User: The target is a bacterial RNA-binding S4 domain-containing protein: MNKIKISTEFIKLDAFLKWAAIVGSGSEAKVYIQNGLVKVNNEICIQRGKKLKVGDIVSFEDSDFEIV
The starting binder is a nanobody: QVQLQESGGGLVQAGGSLRLSCTTSGFTSPIVRLSWFRQAPGEEREFVGEINTILLTTRYADSVKGRFTISRDNAKNTFYLQMNSLKTEDTAVYYCARLLPYSRSTSLEEKYDPWGQGTQVTVSS

The two are predicted to dock like this:
Amino acid sequence: MNKIKISTEFIKLDAFLKWAAIVGSGSEAKVYIQNGLVKVNNEICIQRGKKLKVGDIVSFEDSDFEIV
Amino acid sequence: QVQLQESGGGLVQAGGSLRLSCTTSGFTSPIVRLSWFRQAPGEEREFVGEINTILLTTRYADSVKGRFTISRDNAKNTFYLQMNSLKTEDTAVYYCARLLPYSRSTSLEEKYDPWGQGTQVTVSS
Repeated sequence: MNKIKISTEFIKLDAFLKWAAIVGSGSEAKVYIQNGLVKVNNEICIQRGKKLKVGDIVSFEDSDFEIV
Repeated sequence: QVQLQESGGGLVQAGGSLRLSCTTSGFTSPIVRLSWFRQAPGEEREFVGEINTILLTTRYADSVKGRFTISRDNAKNTFYLQMNSLKTEDTAVYYCARLLPYSRSTSLEEKYDPWGQGTQVTVSS
């Protein structure tokens, strides 16, 4: 489990992928999300604007990222 | 357990061509980014190229641009490195490796997992 700290109350899913350095650009994040490659709390999420908060878990390529 | 296995290495004359394969097994999610590396005796591993299977993009080290091409089979379980116009300087053990989605390490070996066992390519003059 990779723990990723955020400095705001919430973060959008596409911004989170960039913040965590999982992707290099917003365009990359959008494509991965819309192709069903990203899960939030173990459910596929295609909404790039999904609001994430502390305690949410993002999954990509069999890796889990907890927001702290 | 996830595995990568290279094959197709061998002896080839300068100017020749060779195609390497990287067969994947045990992966439950699509491999998004796969890279090829090479290592000559007494040298560190050198980046050769990478394919992004979702963005449908490739990139290559300057030393191999225009000569090497990375592709993937229709079944999505094998990646290829097509090597054309081979030079003696291309002699090395070639590896495929999956780029991890996240790593805090600056070490090359820790940014990729798994690595294949390697296949030897020898280019004779």
Where do they meet?

Advisor: The structures and changes in binding described here are all predictions, not measurements. Numbering runs sequentially along each chain, without an antibody scheme.

The target offers hydrophobic side chains, including V31, Y32, L37, F60 and F65, alongside acidic E28 on a helix and E61 and D62 in a loop. The nanobody's CDR1 lies against that loop and target Y32, L37 and F60. CDR2 covers the helix, while CDR3 reaches from target E61 to F65 and A20.

User: Taking the starting design as the reference, what does L55N+R104Y do?

Advisor: Predicted affinity is lower. In the reference, CDR2's L55 rests against target E28, V31 and Y32, while CDR3's R104 only grazes target K3 and I4. The candidate has no reliable placement. Polar asparagine may suit the helix less well than leucine, but the two replacements cannot be separated.

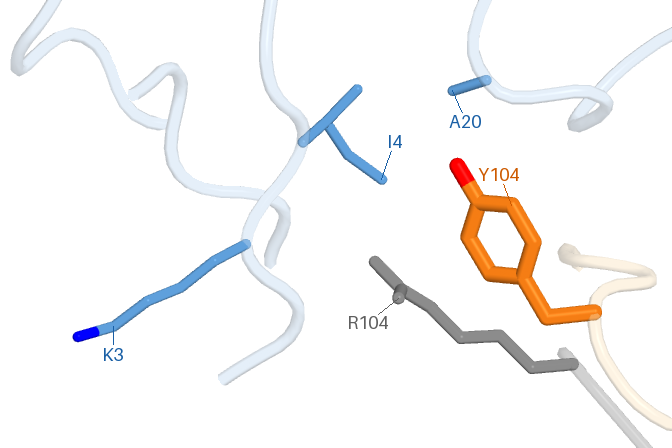
R104Y near target K3, I4 and A20, with the old side chain gray, the new one orange and target residues blue. In every panel, a dashed line is a polar contact in that particular model; only those that persist from model to model count as bonds in the text.

User: What about P30Y+V32Q in CDR1?

Advisor: This also lowers predicted affinity. Binder P30 normally meets target L37, and V32 sits against target Y32, F60 and E61, with a backbone hydrogen bond to E61. The new contacts are uncertain, though a longer, polar glutamine plausibly fits poorly beside those aromatic rings.

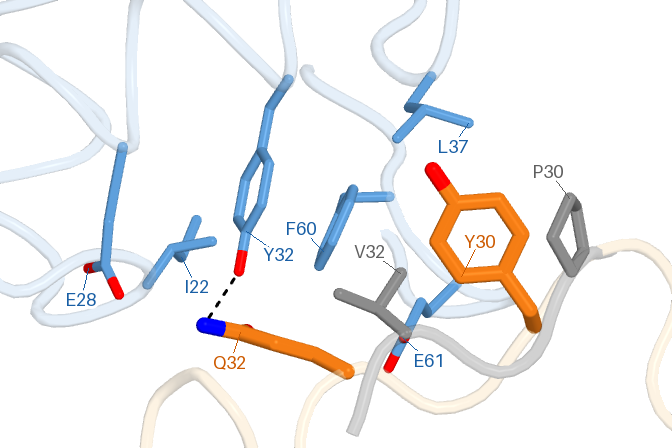
V32Q and P30Y, with target Y32, L37, F60 and E61.

User: How does S29Y+Y102H+R104G fare?

Advisor: Predicted affinity is much higher, and this becomes the reference. In CDR1, Y29 keeps serine's contact with target E61 and hydrogen bond to D62, and now lies against D62 too. In CDR3, H102 retains target F65 but gives up I4 and A20, and G104 makes no lasting contact.

Elsewhere, binder R98 adds a salt bridge with target D62 to its existing one with E61, and binder P101 reaches target S63. The binder loses T28's hydrogen bond to D62, along with V32's packing and R33's salt bridge with E61. A better fit around the acidic loop may explain the gain, but no single replacement can be credited.

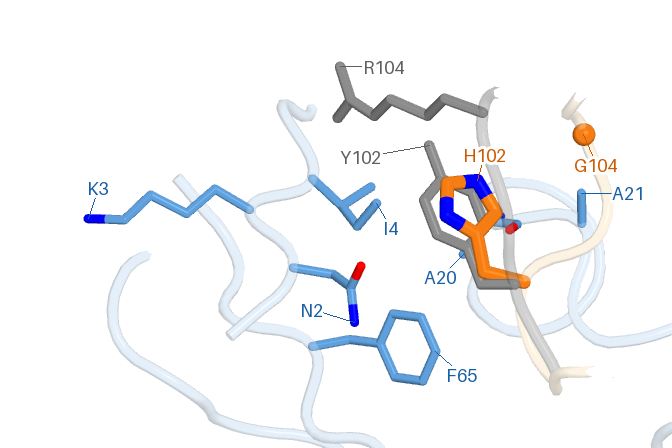
Y102H and R104G, with target K3, I4, A20 and F65.

User: And N52Y+H102Q?

Advisor: The candidate has much lower predicted affinity. The reference uses CDR2's N52 to hydrogen-bond with target Y32, and H102 to contact target F65. No dependable arrangement emerges for the candidate; tyrosine may crowd the helix, or glutamine may be a poor substitute for a ring.

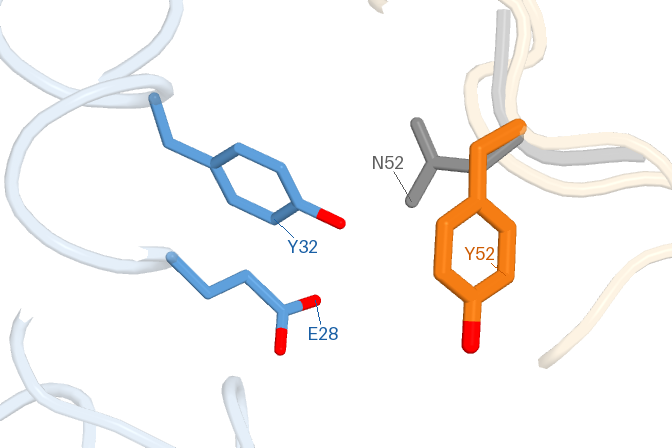
N52Y laid onto the earlier design's pose, beside target E28 and Y32.

User: What does P30I do alone?

Advisor: It raises predicted affinity and is carried forward. Like proline, isoleucine only brushes target L37 and E61, but nearby binder V32 regains its packing against E61. Removing proline's backbone constraint may let CDR1 settle more closely.

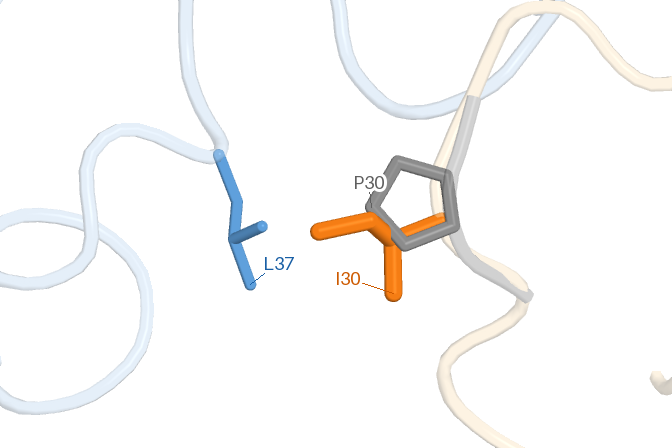
P30I beside target L37.

User: And Y29F?

Advisor: Predicted affinity falls sharply. Binder Y29 lies against target E61 and D62 and hydrogen-bonds to D62, whereas the candidate cannot be placed with confidence. Phenylalanine lacks only the hydroxyl, which suggests that a polar tip matters on this ring beside the acidic loop.

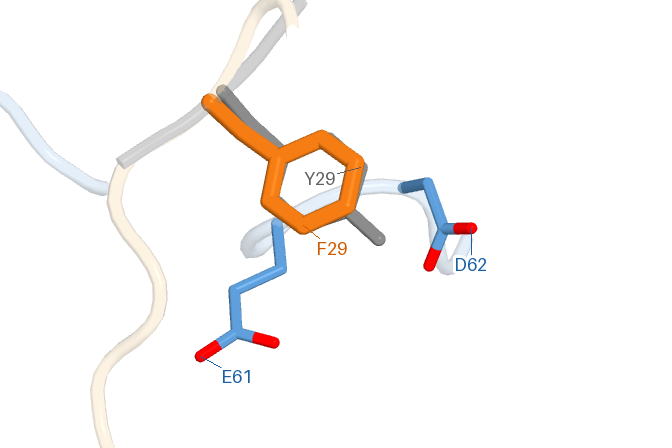
Y29F with target E61 and D62.

User: What happens with V32N+I54Y?

Advisor: Predicted affinity is lower. Binder N32 loses valine's hold on target Y32, F60 and E61. In CDR2, Y54 keeps isoleucine's contacts with target Y32 and L37, extends to F60 and E61, and hydrogen-bonds to E61. The salt bridge with E61 passes from binder R98 to R33, and binder S103 gains a backbone hydrogen bond with target A21. These additions apparently do not repay the losses.

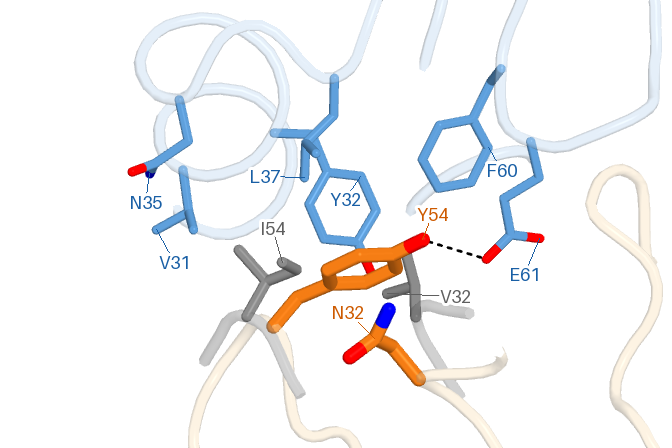
I54Y and V32N, with target Y32, L37, F60 and E61.

User: How about Y29H+P101K?

Advisor: It gives much lower predicted affinity. Binder H29 keeps only the packing against target D62. CDR3's P101 sits against target F60, E61 and S63, whereas lysine merely skims A21.

The wider interface shifts too. Binder H102 leaves target F65 for A21 and V23, binder R98 loses its bridge to E61, and target E28 loses binder L55 while pairing with R33. Compact proline may help hold CDR3 in place, although its replacement is not isolated here.

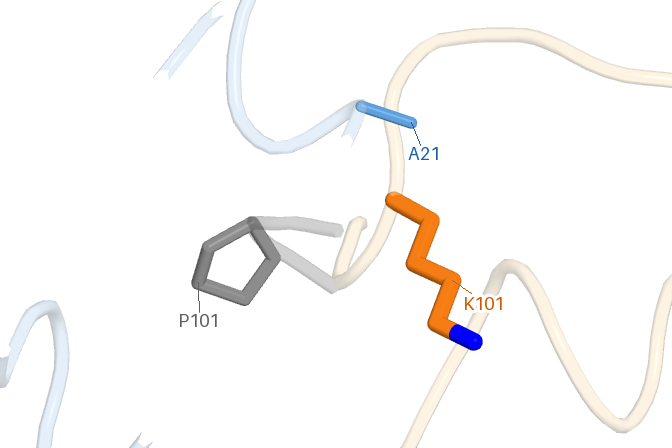
P101K near target A21, with the old binder laid onto the new pose.

User: What comes of V32Y+R98S+L99I?

Advisor: A large drop in predicted affinity. In the reference, binder V32 nestles against target Y32, F60 and E61, R98 pairs with target E61 and D62, and L99 hardly meets E61. The candidate's geometry is unresolved. Serine cannot form those salt bridges, and tyrosine may be too large for valine's space.

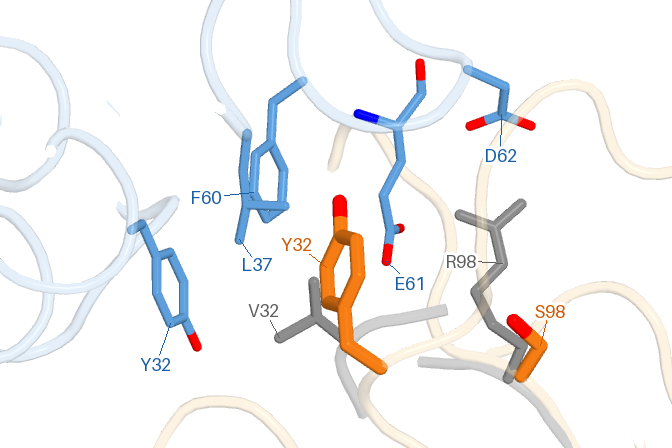
V32Y and R98S laid onto the earlier design's pose, with target Y32, F60, E61 and D62.

User: And L99K+L100R in CDR3?

Advisor: Predicted affinity is higher, making this the new reference. Binder position 99 still only grazes target E61, position 100 still has no stable contact, and P101 loses its contact with target S63. Direct contacts do not explain the gain. Added positive charge near an acidic surface might help through longer-range attraction.

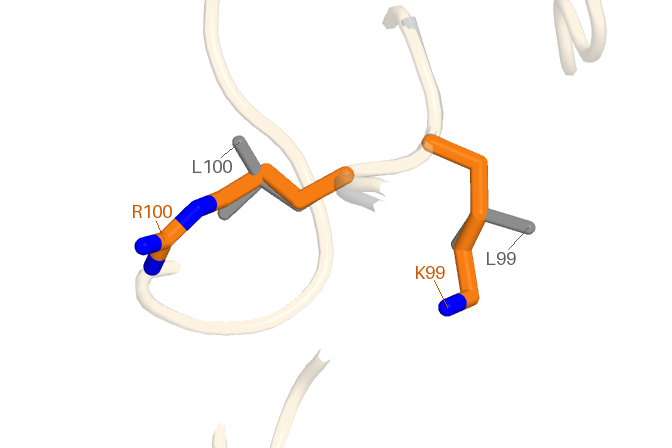
L99K and L100R, with no target residue close enough to be drawn.

User: What does I30R+L55M+R98K change?

Advisor: Predicted affinity is about the same, so the reference stays. Binder R30 remains peripheral, brushing target N35 as well as L37 and E61. M55 covers the same helix residues as leucine. Binder K98 keeps the salt bridge to target E61 but not D62, while binder Y29 recovers a hydrogen bond to D62 that the current reference lacks. Keeping hydrophobicity at 55 and charge at 98 may be enough.

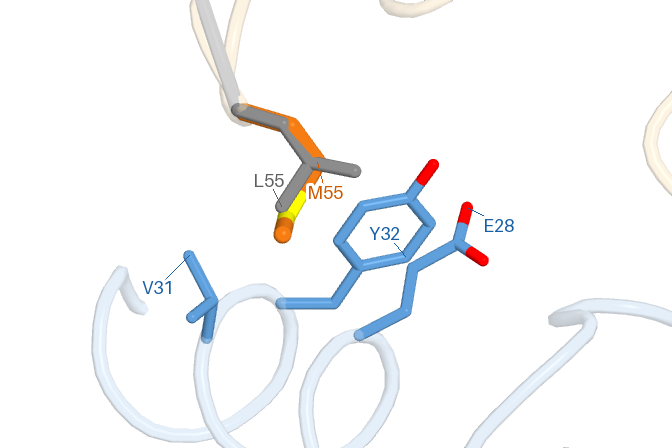
L55M with target E28, V31 and Y32.

User: What about Y29D+R33D+I54P?

Advisor: Predicted affinity is far lower. In the reference, binder Y29 lies on target E61 and D62, R33 lightly touches target Y32 and E61, and I54 covers target Y32 and L37. No trustworthy pose shows the new contacts. The aspartates could be repelled by the acidic loop, and proline could distort CDR2.

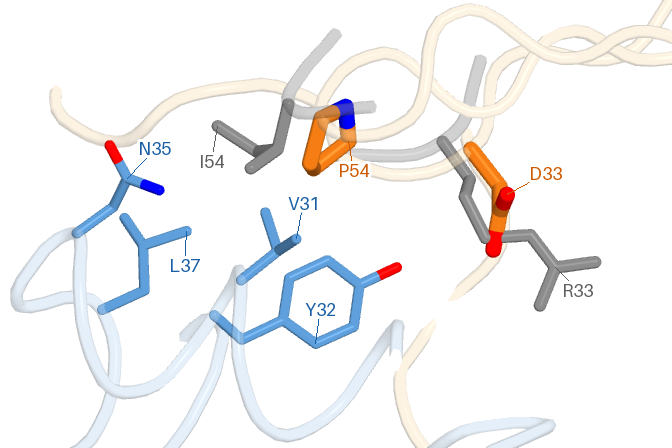
I54P and R33D, with target V31, Y32, N35 and L37.

User: And V32K+R33K?

Advisor: This pair lowers predicted affinity greatly. The candidate has no clear position on the target. Since binder R33 makes only glancing contact and lysine preserves its charge, the likelier cause is putting a long, charged side chain where V32 meets target Y32 and F60.

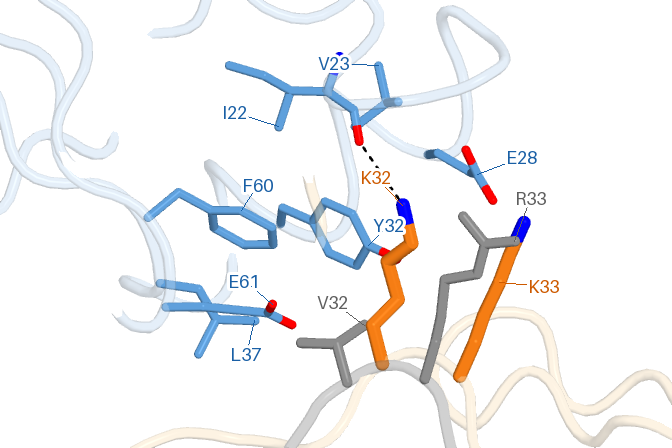
V32K and R33K, with target E28, Y32, F60 and E61.

User: How does I30L+N52R+I54L compare?

Advisor: Its predicted affinity is much lower. Binder I30 is marginal to the interface, but N52 hydrogen-bonds to target Y32 and I54 rests on target Y32 and L37. Where the replacements sit is uncertain. As with N52Y, a large residue at 52 may not fit, though both candidates carry other changes.

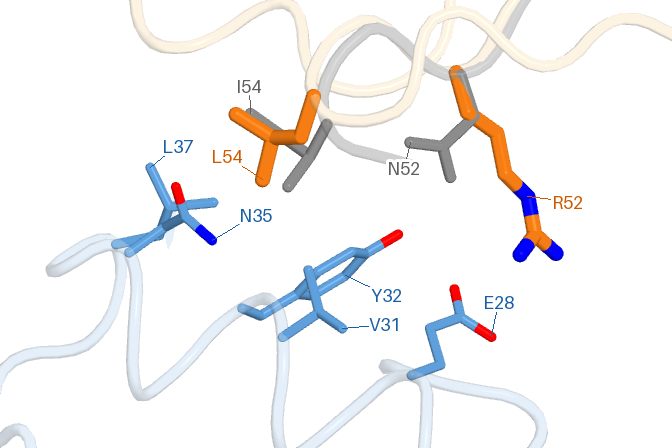
I54L and N52R laid onto the earlier design's pose, with target E28, Y32 and L37.

User: What does H102Y+T106R do?

Advisor: It leaves predicted affinity essentially unchanged and is not kept. In the current reference, binder H102 touches target F65 and hydrogen-bonds to the backbone of target A20. Tyrosine keeps the F65 contact without that bond, suggesting that either ring can serve. CDR3 position 106 has no persistent contact before or after.

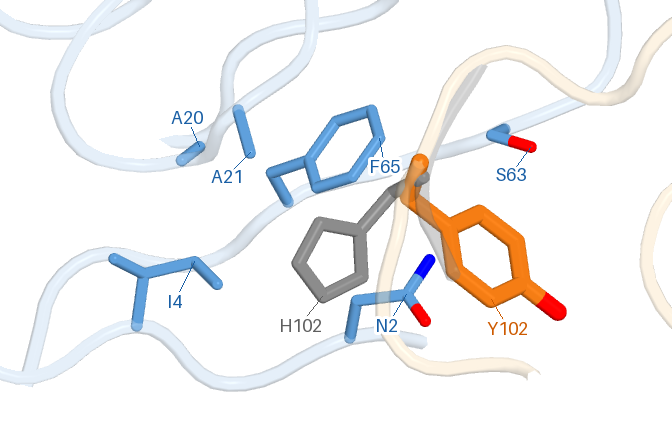
H102Y with target I4, A20, S63 and F65.

User: And L55H+R98Q+P101T?

Advisor: Predicted affinity drops steeply. These replacements alter three binder contacts together: L55 on the target helix, R98 with target E61 and D62, and P101 on target F60 and E61. The resulting complex is too uncertain to interpret. Losing the charge at 98 is one plausible cause, as with R98S, and poorer hydrophobic packing is another.

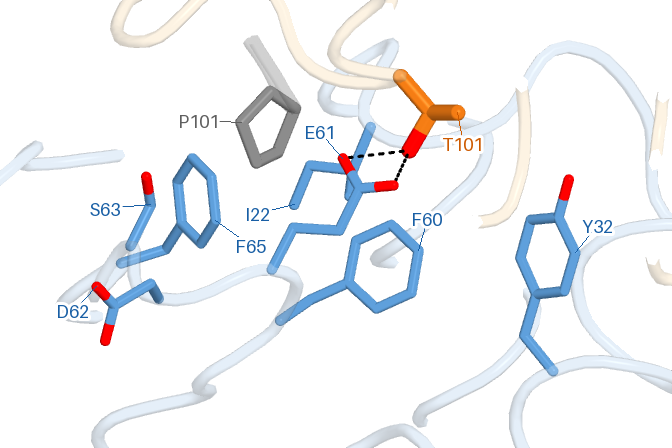
P101T with target F60, E61, D62, S63 and F65.

User: What about H102Y+T106S?

Advisor: There is little change in predicted affinity, and the reference stands. Binder Y102 again keeps target F65 and loses histidine's bond to target A20. Serine at 106, like threonine, makes no steady contact, so that position appears tolerant.

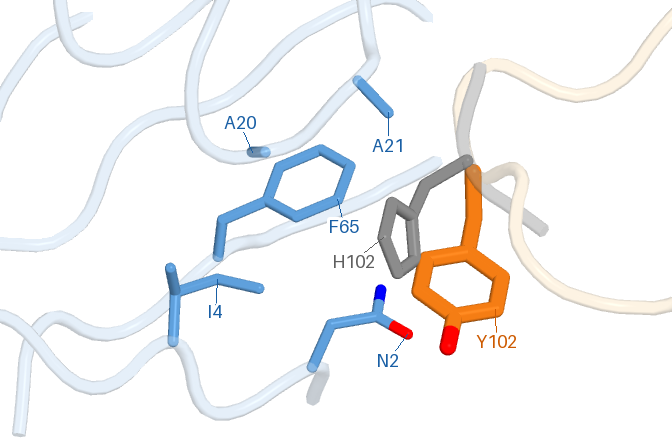
H102Y with target N2, I4, A20, A21 and F65.

User: How does T28K+H102Y+K111R fare?

Advisor: Predicted affinity is lower. Binder Y102 trades the hydrogen bond to target A20 for packing against it and keeps target F65, which binder P101 now touches too. Binder positions 28 and 111 have no stable contacts in either design. Since H102Y appears neutral in other candidates, T28K or K111R may be responsible, but the contacts do not show why.

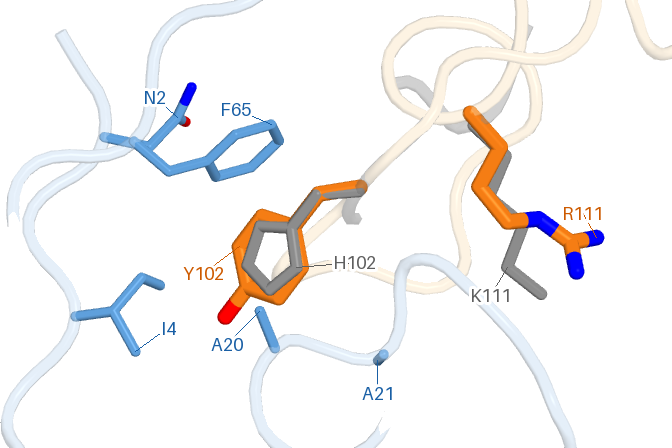
H102Y and K111R, with target I4, A20 and F65.

User: And Y29W+I54T+L55W?

Advisor: Predicted affinity is much lower. Binder W29 still lies against target E61 and D62. T54 keeps target Y32 but exchanges L37 for V31, while W55 keeps target E28 and V31 but exchanges Y32 for S27. CDR2 may fit the hydrophobic surface less well, and losing the hydroxyl at 29 could also contribute.

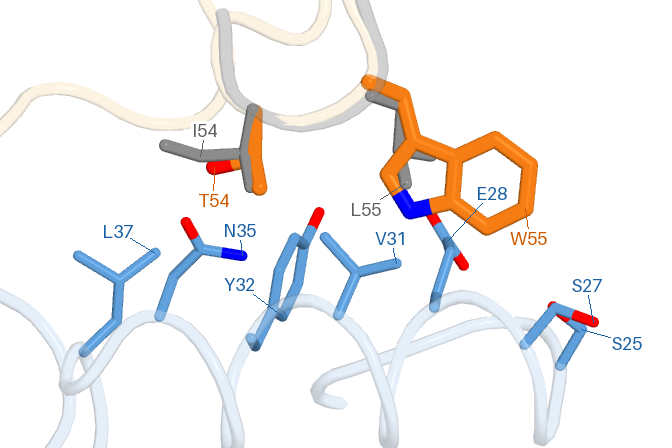
L55W and I54T, with target S27, E28, V31, Y32 and L37.

User: Which design comes out best overall?

Advisor: The one carrying S29Y+P30I+L99K+L100R+Y102H+R104G, with a confidently modelled interface and much higher predicted affinity than the start: QVQLQESGGGLVQAGGSLRLSCTTSGFTYIIVRLSWFRQAPGEEREFVGEINTILLTTRYADSVKGRFTISRDNAKNTFYLQMNSLKTEDTAVYYCARKRPHSGSTSLEEKYDPWGQGTQVTVSS

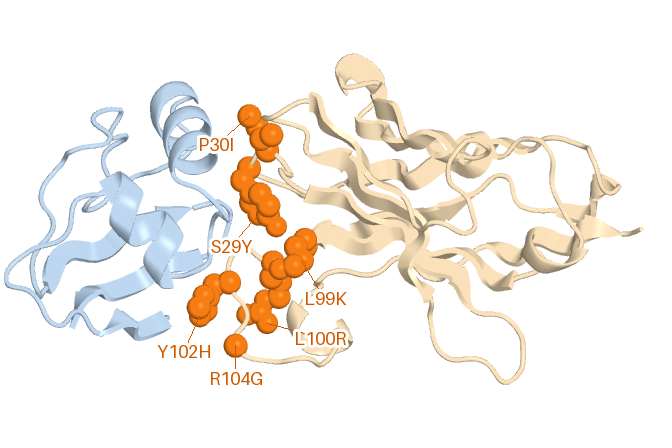
The whole final complex, with the target pale blue, the binder pale orange and side chains that differ from the start as orange spheres.

User: What does this target want from a binder?

Advisor: The predictions favor close hydrophobic packing around target Y32 and F60, with polar and positive partners for target E61 and D62. At that acidic loop, they favor tyrosine at binder position 29 and a positive residue at 98, where lysine is tolerated in one combination. Isoleucine is preferred to proline at 30, and K99 with R100 helps despite little direct contact.

On the hydrophobic surface, they favor the binder's compact V32 and P101, aliphatic I54, and leucine or methionine at 55. Small, polar N52 supplies a hydrogen bond to target Y32, and histidine or tyrosine at 102 covers target F65.

They disfavor removing the hydroxyl from binder Y29. Less certainly, because the evidence comes from combined replacements, they disfavor polar or bulky residues at 32 and 55, large ones at 52, a neutral residue at 98, replacing P101, and acidic residues facing the target's acidic loop.